Designing an antibody Fv against a Pseudomonas NIPSNAP domain-containing protein

The target is a NIPSNAP domain-containing protein from Pseudomonas: MITCHVRYVIDPYQLPAFENYSRQWIRVVTRMGGNHHGYFLPAEGANNIAYCLFSFSNLADYERYRSEAEVDPECVELVTQASEQKFILSYERSFLRPVLV

The starting Fv, with its heavy chain (HC) and light chain (LC) each numbered sequentially: VH: QVQLQQPGAELVKPGASVKLSCKASGYTFTSYRMNWVKQRPGQGLEWIGNIRPRYGTTNYNERFKSKATLTVDTSSSTAYMQLSSLTSDDSAVYYCARNDKKYNAIAYWGQGTLVTVSA VL: EIVMTQAAPSVPVTPGESVSISCRSSKSVLLGRRLTRLYWFLQRPGQSPQLLIYRASERASGVPDRFSGSGSGTAFTLRISRVEAEDVGVYYCLQTLEIPYTFGAGTKLELK

This is the structural model for those sequences.
Amino acid sequence: MITCHVRYVIDPYQLPAFENYSRQWIRVVTRMGGNHHGYFLPAEGANNIAYCLFSFSNLADYERYRSEAEVDPECVELVTQASEQKFILSYERSFLRPVLV
Amino acid sequence: QVQLQQPGAELVKPGASVKLSCKASGYTFTSYRMNWVKQRPGQGLEWIGNIRPRYGTTNYNERFKSKATLTVDTSSSTAYMQLSSLTSDDSAVYYCARNDKKYNAIAYWGQGTLVTVSA
Amino acid sequence: EIVMTQAAPSVPVTPGESVSISCRSSKSVLLGRRLTRLYWFLQRPGQSPQLLIYRASERASGVPDRFSGSGSGTAFTLRISRVEAEDVGVYYCLQTLEIPYTFGAGTKLELK
């Protein structure tokens, strides 16, 4: 199992837009075969850092998801909204081996 | 069948305003962005802006931000563009054009309205 | 603002021959890894523009396979094989990566 971790730097004045974006991605990743563990938005401390985590069986399955997402109409609309509205300023993606009990 | 119906022509005086209409049919009006595009006679295409009918949110080309105002009436499935303080530079064909989800692109065009600004 | 350049304002062609139309962007129009925000339109005389190509290389529904798009990054080409009389008109490229969306100035295809 491989877990994709994303750290977002977001516009703190556009949190409602980012939250709506997050809810849609949870559903879309799940529809496309991923196990989404949720988005984590600012509550206390820094007001502009968010995280998400989702898993696939391996990197090959993740790559298949990425390739399919590039032509999926829902995914394309979501990335278009983010690009035009600029509520995501930057992000970092990491691939991690989960330790679960 | 997707249709975008625009008036064929508008004759207006300098300094006046005009409100151009684009009546949509054959699809769920609130689900798709509507674009507006200017074409001066014998010249190229210039994107003015777009609107998301469900939310009323707009994007403008900065060059048109003081000239054009985009609105919708969802009850009549009609998009509007108001052009203000008209000059001869505003004489052009104005198209409304709907996005398509498959292409994520401007795919369905009205026939255009010819605006003529004449004293 | 992204500037779209179509260097040739017109291209003469003999029916049955092939032609290529170029478009260059002032910066990459790639969103993410592979979503190229580059489109081609044809405007026939007296008509509204018609979408031909999306994502630089994909034909829109109903567009004949003699039309093909290629290119990446900042350089793009529309190729028309076996040109027909109905292909006469002005060809525009469009980018939608950034607001404002911008068209090239157009390339007129003329029969010799």

All structures and binding effects described here are computed, not measured.

Q: What does HC N104->G, in CDR-H3, do to the starting design?

A: Predicted affinity falls sharply. The asparagine rests against target V76, and with glycine the Fv has no reliable placement. Lost side-chain contact or a more flexible loop could be responsible. The starting design remains the reference, the best design so far.

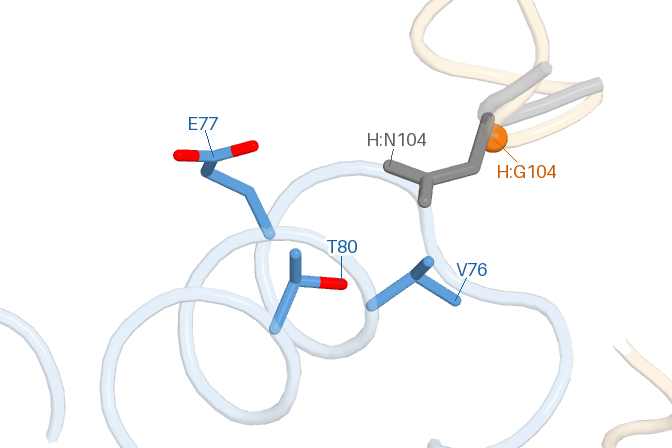
HC N104->G near target V76, E77 and T80, with the old side chain gray, the new one orange and target residues blue. Each close-up shows one of several predicted models, with close polar atoms joined by dashes; the discussion ignores those that don't recur across predictions.

Q: How does HC R52->L fare in CDR-H2?

A: It underperforms badly in silico. The arginine only grazes target Q81, yet leucine leaves the binding mode uncertain. So faint a contact does not readily explain the loss.

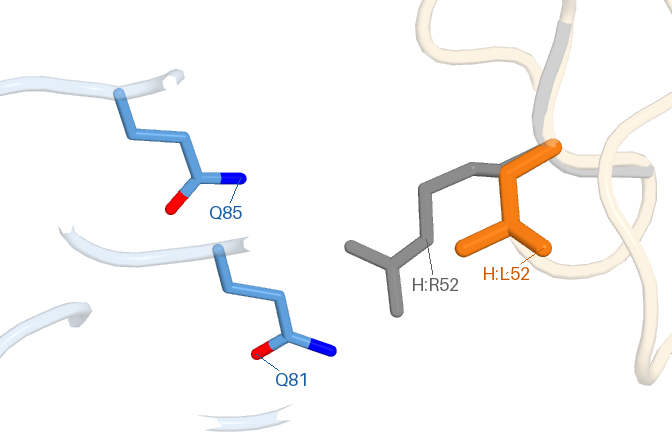
HC R52->L near target Q81 and Q85, with the variant overlaid on the reference pose.

Q: What happens with HC N104->S / LC R33->K, in CDR-H3 and CDR-L1?

A: Predicted binding is greatly reduced, and no dependable complex emerges. In the reference, LC R33 forms salt bridges with target E63 and E70. Lysine keeps the charge but offers fewer hydrogen-bond donors, while serine may fall short of target V76. Either change could be at fault.

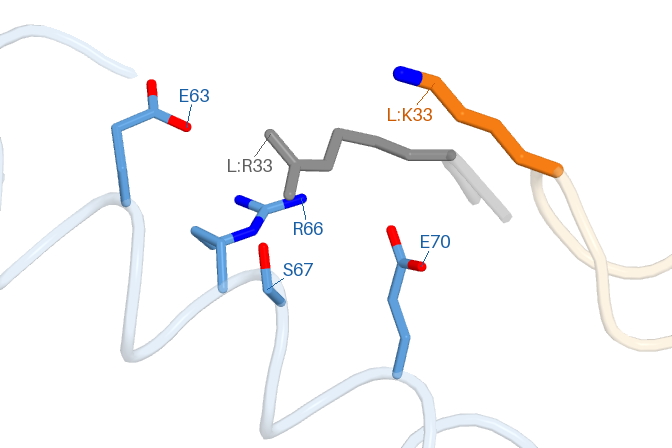
LC R33->K beside target E63, R66, S67 and E70.

Q: What about LC R33->W / LC R34->Q, both in CDR-L1?

A: Predicted affinity is lower. Tryptophan lies against target E63, R66 and E70, and glutamine hydrogen-bonds to the backbone of target S67. Both also make backbone hydrogen bonds with target E70. The salt bridges are gone, however, which may outweigh these additions.

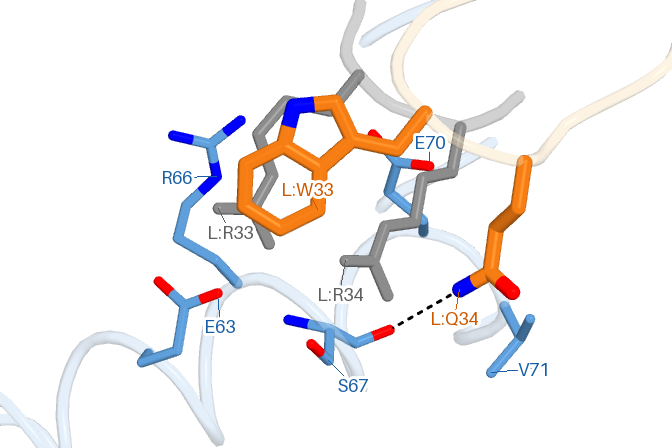
LC R33->W / LC R34->Q with target E63, R66, S67, E70 and V71.

Q: How does LC L35->F / LC Y101->H, in CDR-L1 and CDR-L3, compare?

A: Predicted affinity is much lower, and the Fv cannot be placed with confidence. In the reference, the leucine touches target V76 and the tyrosine hydrogen-bonds to target E84. Phenylalanine may crowd its site, or the shorter histidine may miss the carboxylate.

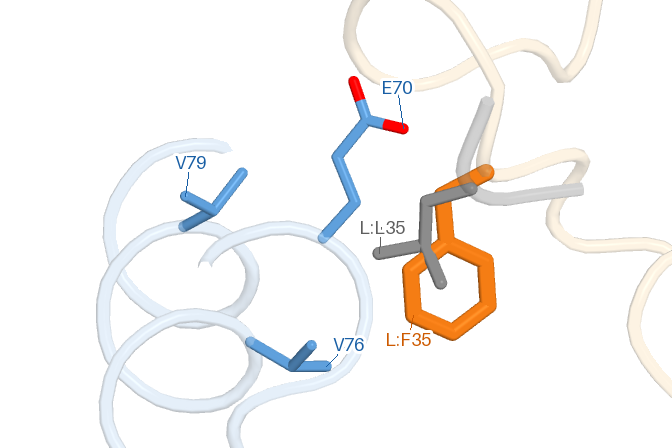
LC L35->F near target E70, V76 and V79.

Q: What follows from HC N50->L / HC R52->Y in CDR-H2?

A: Predicted affinity rises, and this variant becomes the reference. Where arginine only brushed target Q81, tyrosine lies across Q81, E84 and Q85 and hydrogen-bonds to E84. Leucine lightly touches target E84, where asparagine had no steady contact. Nearby, HC Y55 gains contact with target P16 and A17, including a hydrogen bond to the P16 backbone. A ring tipped with a hydroxyl plausibly suits the polar helix around target E84, though neither substitution is tested alone.

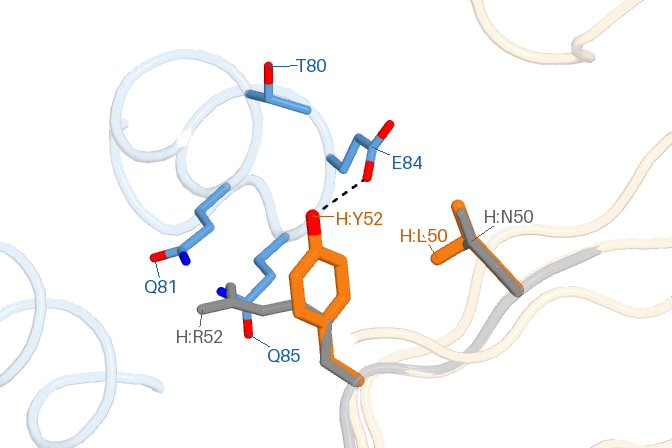
HC N50->L / HC R52->Y with target T80, Q81, E84 and Q85, the old binder overlaid on the new pose.

Q: What is the effect of HC K102->Q / LC R34->H, in CDR-H3 and CDR-L1?

A: Predicted binding is strongly reduced, and the Fv docks differently. In the reference, LC R34 hydrogen-bonds with target S67 and E70 and rests on V71, whereas histidine merely skims target L59. Glutamine loses the lysine's faint contact with target P73. The LC losses look more consequential, but that is an inference.

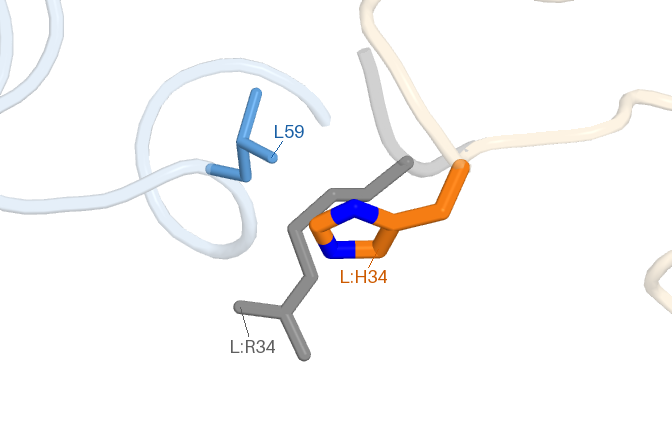
LC R34->H near target L59, with the old binder overlaid on the new pose.

Q: What does HC Y52->T do on its own?

A: Predicted affinity falls steeply, with no trustworthy pose. Threonine keeps a hydroxyl but is probably too short to span target Q81, E84 and Q85 as tyrosine does.

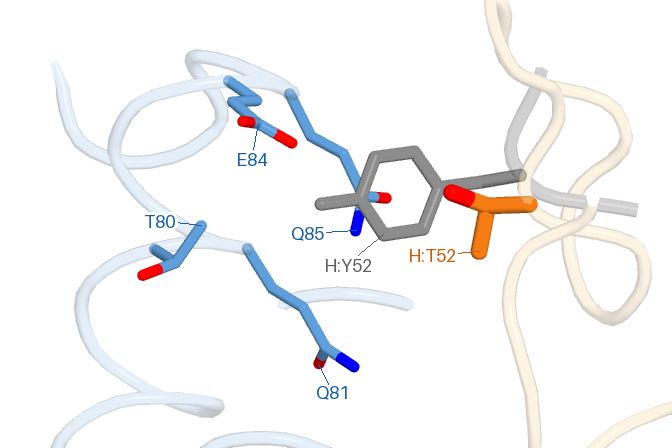
HC Y52->T beside target T80, Q81, E84 and Q85.

Q: How does LC R37->N / LC R55->F, in CDR-L1 and CDR-L2, perform?

A: It underperforms in silico by a wide margin. Asparagine loses the hydrogen bond to target T80. Phenylalanine cannot replace the one to the target V71 backbone and only grazes V76. HC N104 trades its bond to the target P73 backbone for one to T80, and LC R33 and LC R34 lose their backbone bonds to target E70. The replaced arginines may help hold neighboring contacts in register.

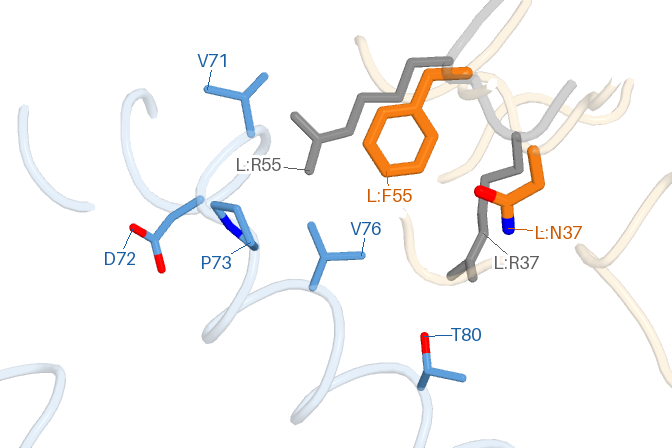
LC R37->N / LC R55->F with target V71, P73, V76 and T80.

Q: What comes of HC L50->K / LC I99->H, in CDR-H2 and CDR-L3?

A: Predicted affinity is far lower. Both original residues lightly touch target E84, while lysine makes a salt bridge to it and histidine a hydrogen bond. But the pose shifts, HC R33 loses its salt bridge to that glutamate, and HC Y52 loses its hydrogen bond there. The new partners may displace more useful ones.

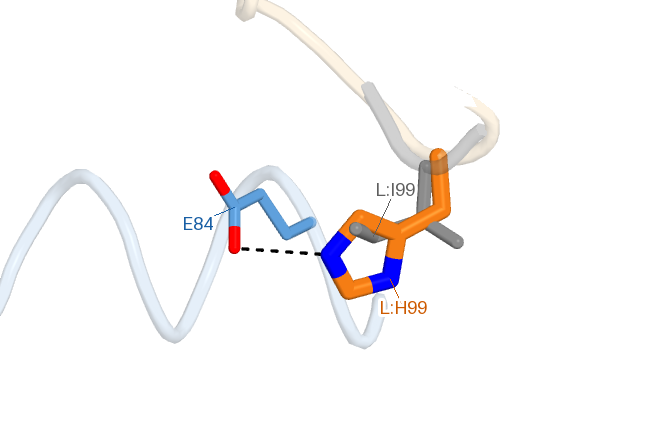
LC I99->H beside target E84, with the old binder overlaid on the new pose.

Q: And HC N59->H / HC N104->L, in CDR-H2 and CDR-H3?

A: Predicted binding is much reduced, leaving the docking unresolved. In the reference, HC N59 hydrogen-bonds to the backbone of target E84, and HC N104 to target E77 and the P73 backbone. Leucine is about the size of asparagine but lacks its hydrogen-bonding amide, which may account for part of the loss.

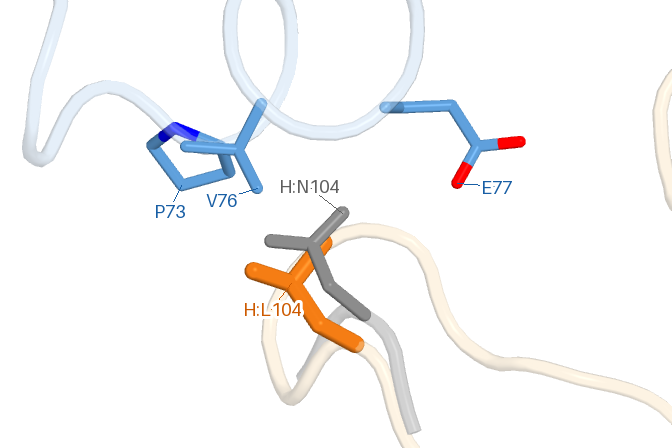
HC N104->L near target P73, V76 and E77.

Q: What happens when HC T57->F / HC N104->W puts aromatic rings in those same loops?

A: Predicted affinity falls heavily, and no convincing pose is found. Threonine originally sits against target Q85, and asparagine among target P73, V76 and E77. Either ring may be too bulky for its site.

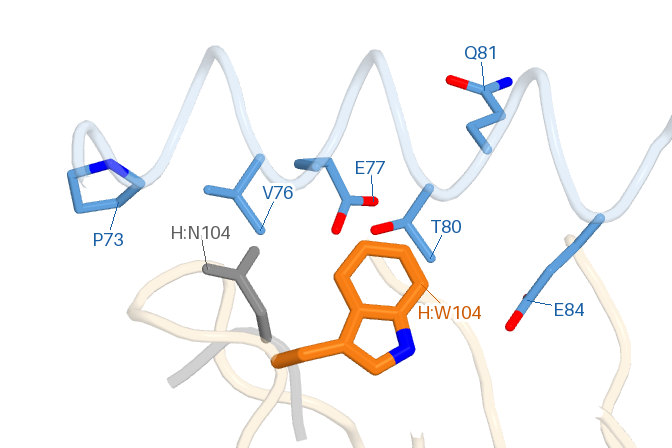
HC N104->W with target P73, V76, E77, T80, Q81 and E84.

Q: How does LC L35->H fare in CDR-L1?

A: Predicted binding is essentially unchanged, and the reference keeps leucine. Histidine leans on target V76 as leucine does, suggesting that this contact tolerates some polarity.

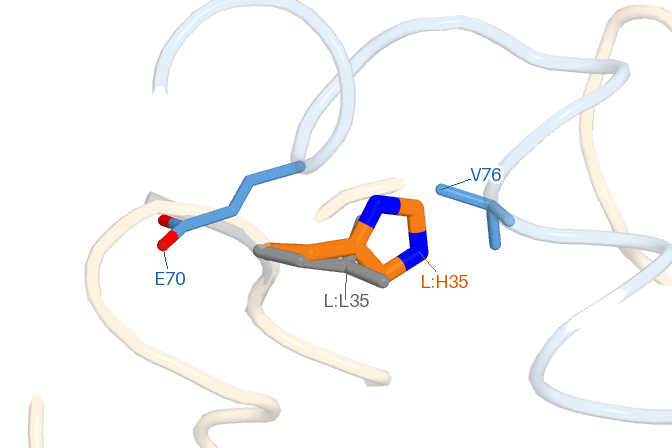
LC L35->H beside target E70 and V76.

Q: What about HC Y52->L / LC L35->M?

A: The variant underperforms severely in silico and lacks a reliable binding mode. Leucine cannot reproduce the tyrosine's hydrogen bond to target E84. Methionine could plausibly still meet target V76, so earlier variants make the HC change the likelier cause.

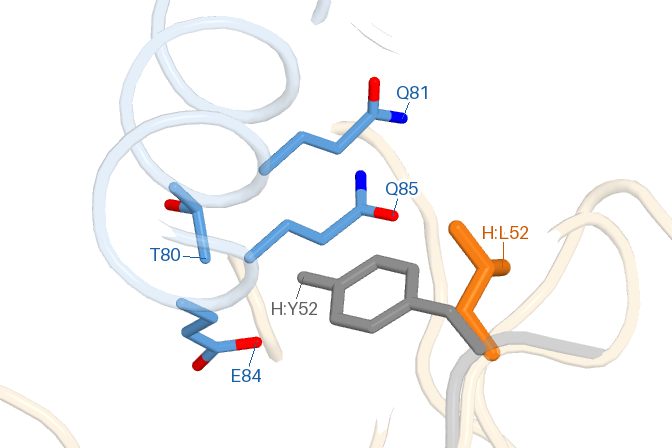
HC Y52->L near target T80, Q81, E84 and Q85, with the variant overlaid on the reference pose.

Q: What does HC N59->Y / LC R55->Y do?

A: Predicted affinity is much lower, and the pose shifts. The original residues hydrogen-bond to the target backbone at E84 and V71, respectively. The tyrosines instead lie against target T30 and P73, apparently a poor exchange for directional bonds. HC Y52 also loses its packing against target E84.

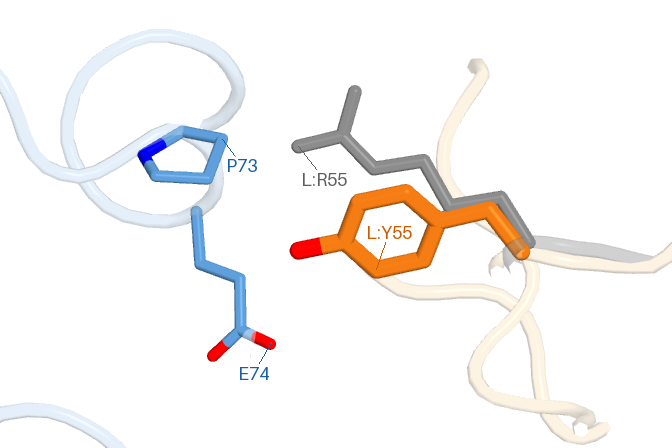
LC R55->Y near target P73 and E74, with the old binder overlaid on the new pose.

Q: How does HC K101->N / LC L31->F, in CDR-H3 and CDR-L1, compare?

A: It outperforms the reference in silico and replaces it. Asparagine keeps the lysine's contact with target E77. Leucine had no steady contact in the outgoing reference, whereas phenylalanine covers target V76 and V79. LC R33 and LC R34 lose their backbone bonds to target E70. Burying the hydrophobic valines may explain the net gain, although the substitutions are not separated.

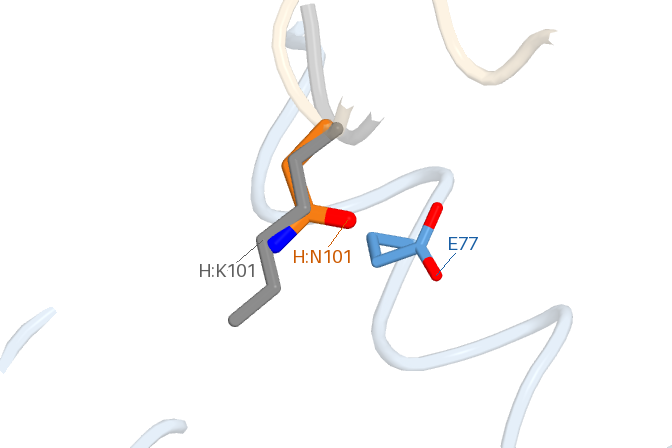
HC K101->N beside target E77.

Q: What follows from HC Y52->S / HC R54->Y in CDR-H2?

A: Predicted binding is sharply reduced, and the complex is no longer well defined. The arginine only brushes target N20, so removing the tyrosine ring from target Q81, E84 and Q85 is the more probable cause.

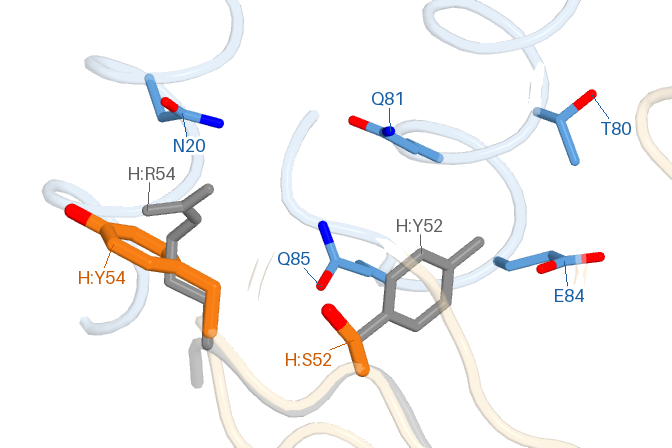
HC Y52->S / HC R54->Y with target N20, Q81, E84 and Q85, the variant overlaid on the reference pose.

Q: What is the effect of LC T96->G in CDR-L3?

A: Predicted affinity is higher, and the substitution is kept. Neither residue steadily contacts the target, so direct contacts do not explain this. Elsewhere, HC R33 and HC L50 settle against target E84, and LC R33 regains its backbone bond to target E70, while HC Y55 loses its bond to the target P16 backbone. Glycine may give the surrounding loops room to adjust.

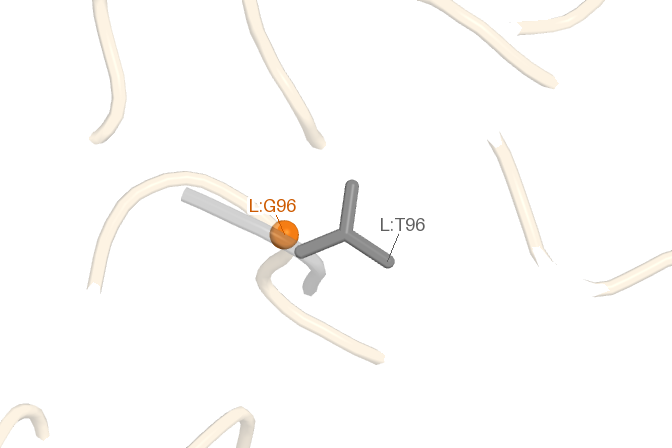
LC T96->G, with no target residue close enough to be drawn.

The best design overall carries HC N50->L / HC R52->Y / HC K101->N / LC L31->F / LC T96->G. Its predicted affinity is far higher than that of the starting Fv, and its interface is modelled with confidence.

Its sequence: VH: QVQLQQPGAELVKPGASVKLSCKASGYTFTSYRMNWVKQRPGQGLEWIGLIYPRYGTTNYNERFKSKATLTVDTSSSTAYMQLSSLTSDDSAVYYCARNDNKYNAIAYWGQGTLVTVSA VL: EIVMTQAAPSVPVTPGESVSISCRSSKSVLFGRRLTRLYWFLQRPGQSPQLLIYRASERASGVPDRFSGSGSGTAFTLRISRVEAEDVGVYYCLQGLEIPYTFGAGTKLELK

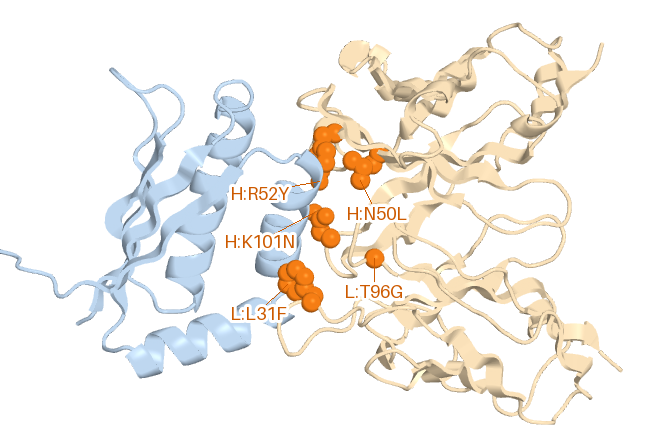
The final complex, with the target pale blue, the binder pale orange and side chains that differ from the start shown as orange spheres.

The predictions favor a binder that surrounds target E84 with a salt bridge from HC R33, hydrogen bonds from HC Y52 and LC Y101, and nonpolar contact from HC L50 and LC I99, while HC N59 bonds to its backbone. Tyrosine is the preferred residue among those tried at HC 52, where it also covers target Q81 and Q85. Along the same helix, the preference is for a compact amide at HC 104, facing target P73, V76 and E77, and probably an aromatic ring at LC 31 over target V76 and V79.

They also favor arginines on the LC: LC R33 for the negative charges of target E63 and E70, and LC R34, LC R37 and LC R55 for hydrogen bonds to target S67, T80 and the V71 backbone, respectively. LC 35 accepts leucine or histidine, and glycine is preferred to threonine at LC 96. The predictions argue against small or aliphatic residues at HC 52, replacing HC N104, trading hydrogen bonds or salt bridges for aromatic bulk, and adding partners for target E84 at the expense of those already there.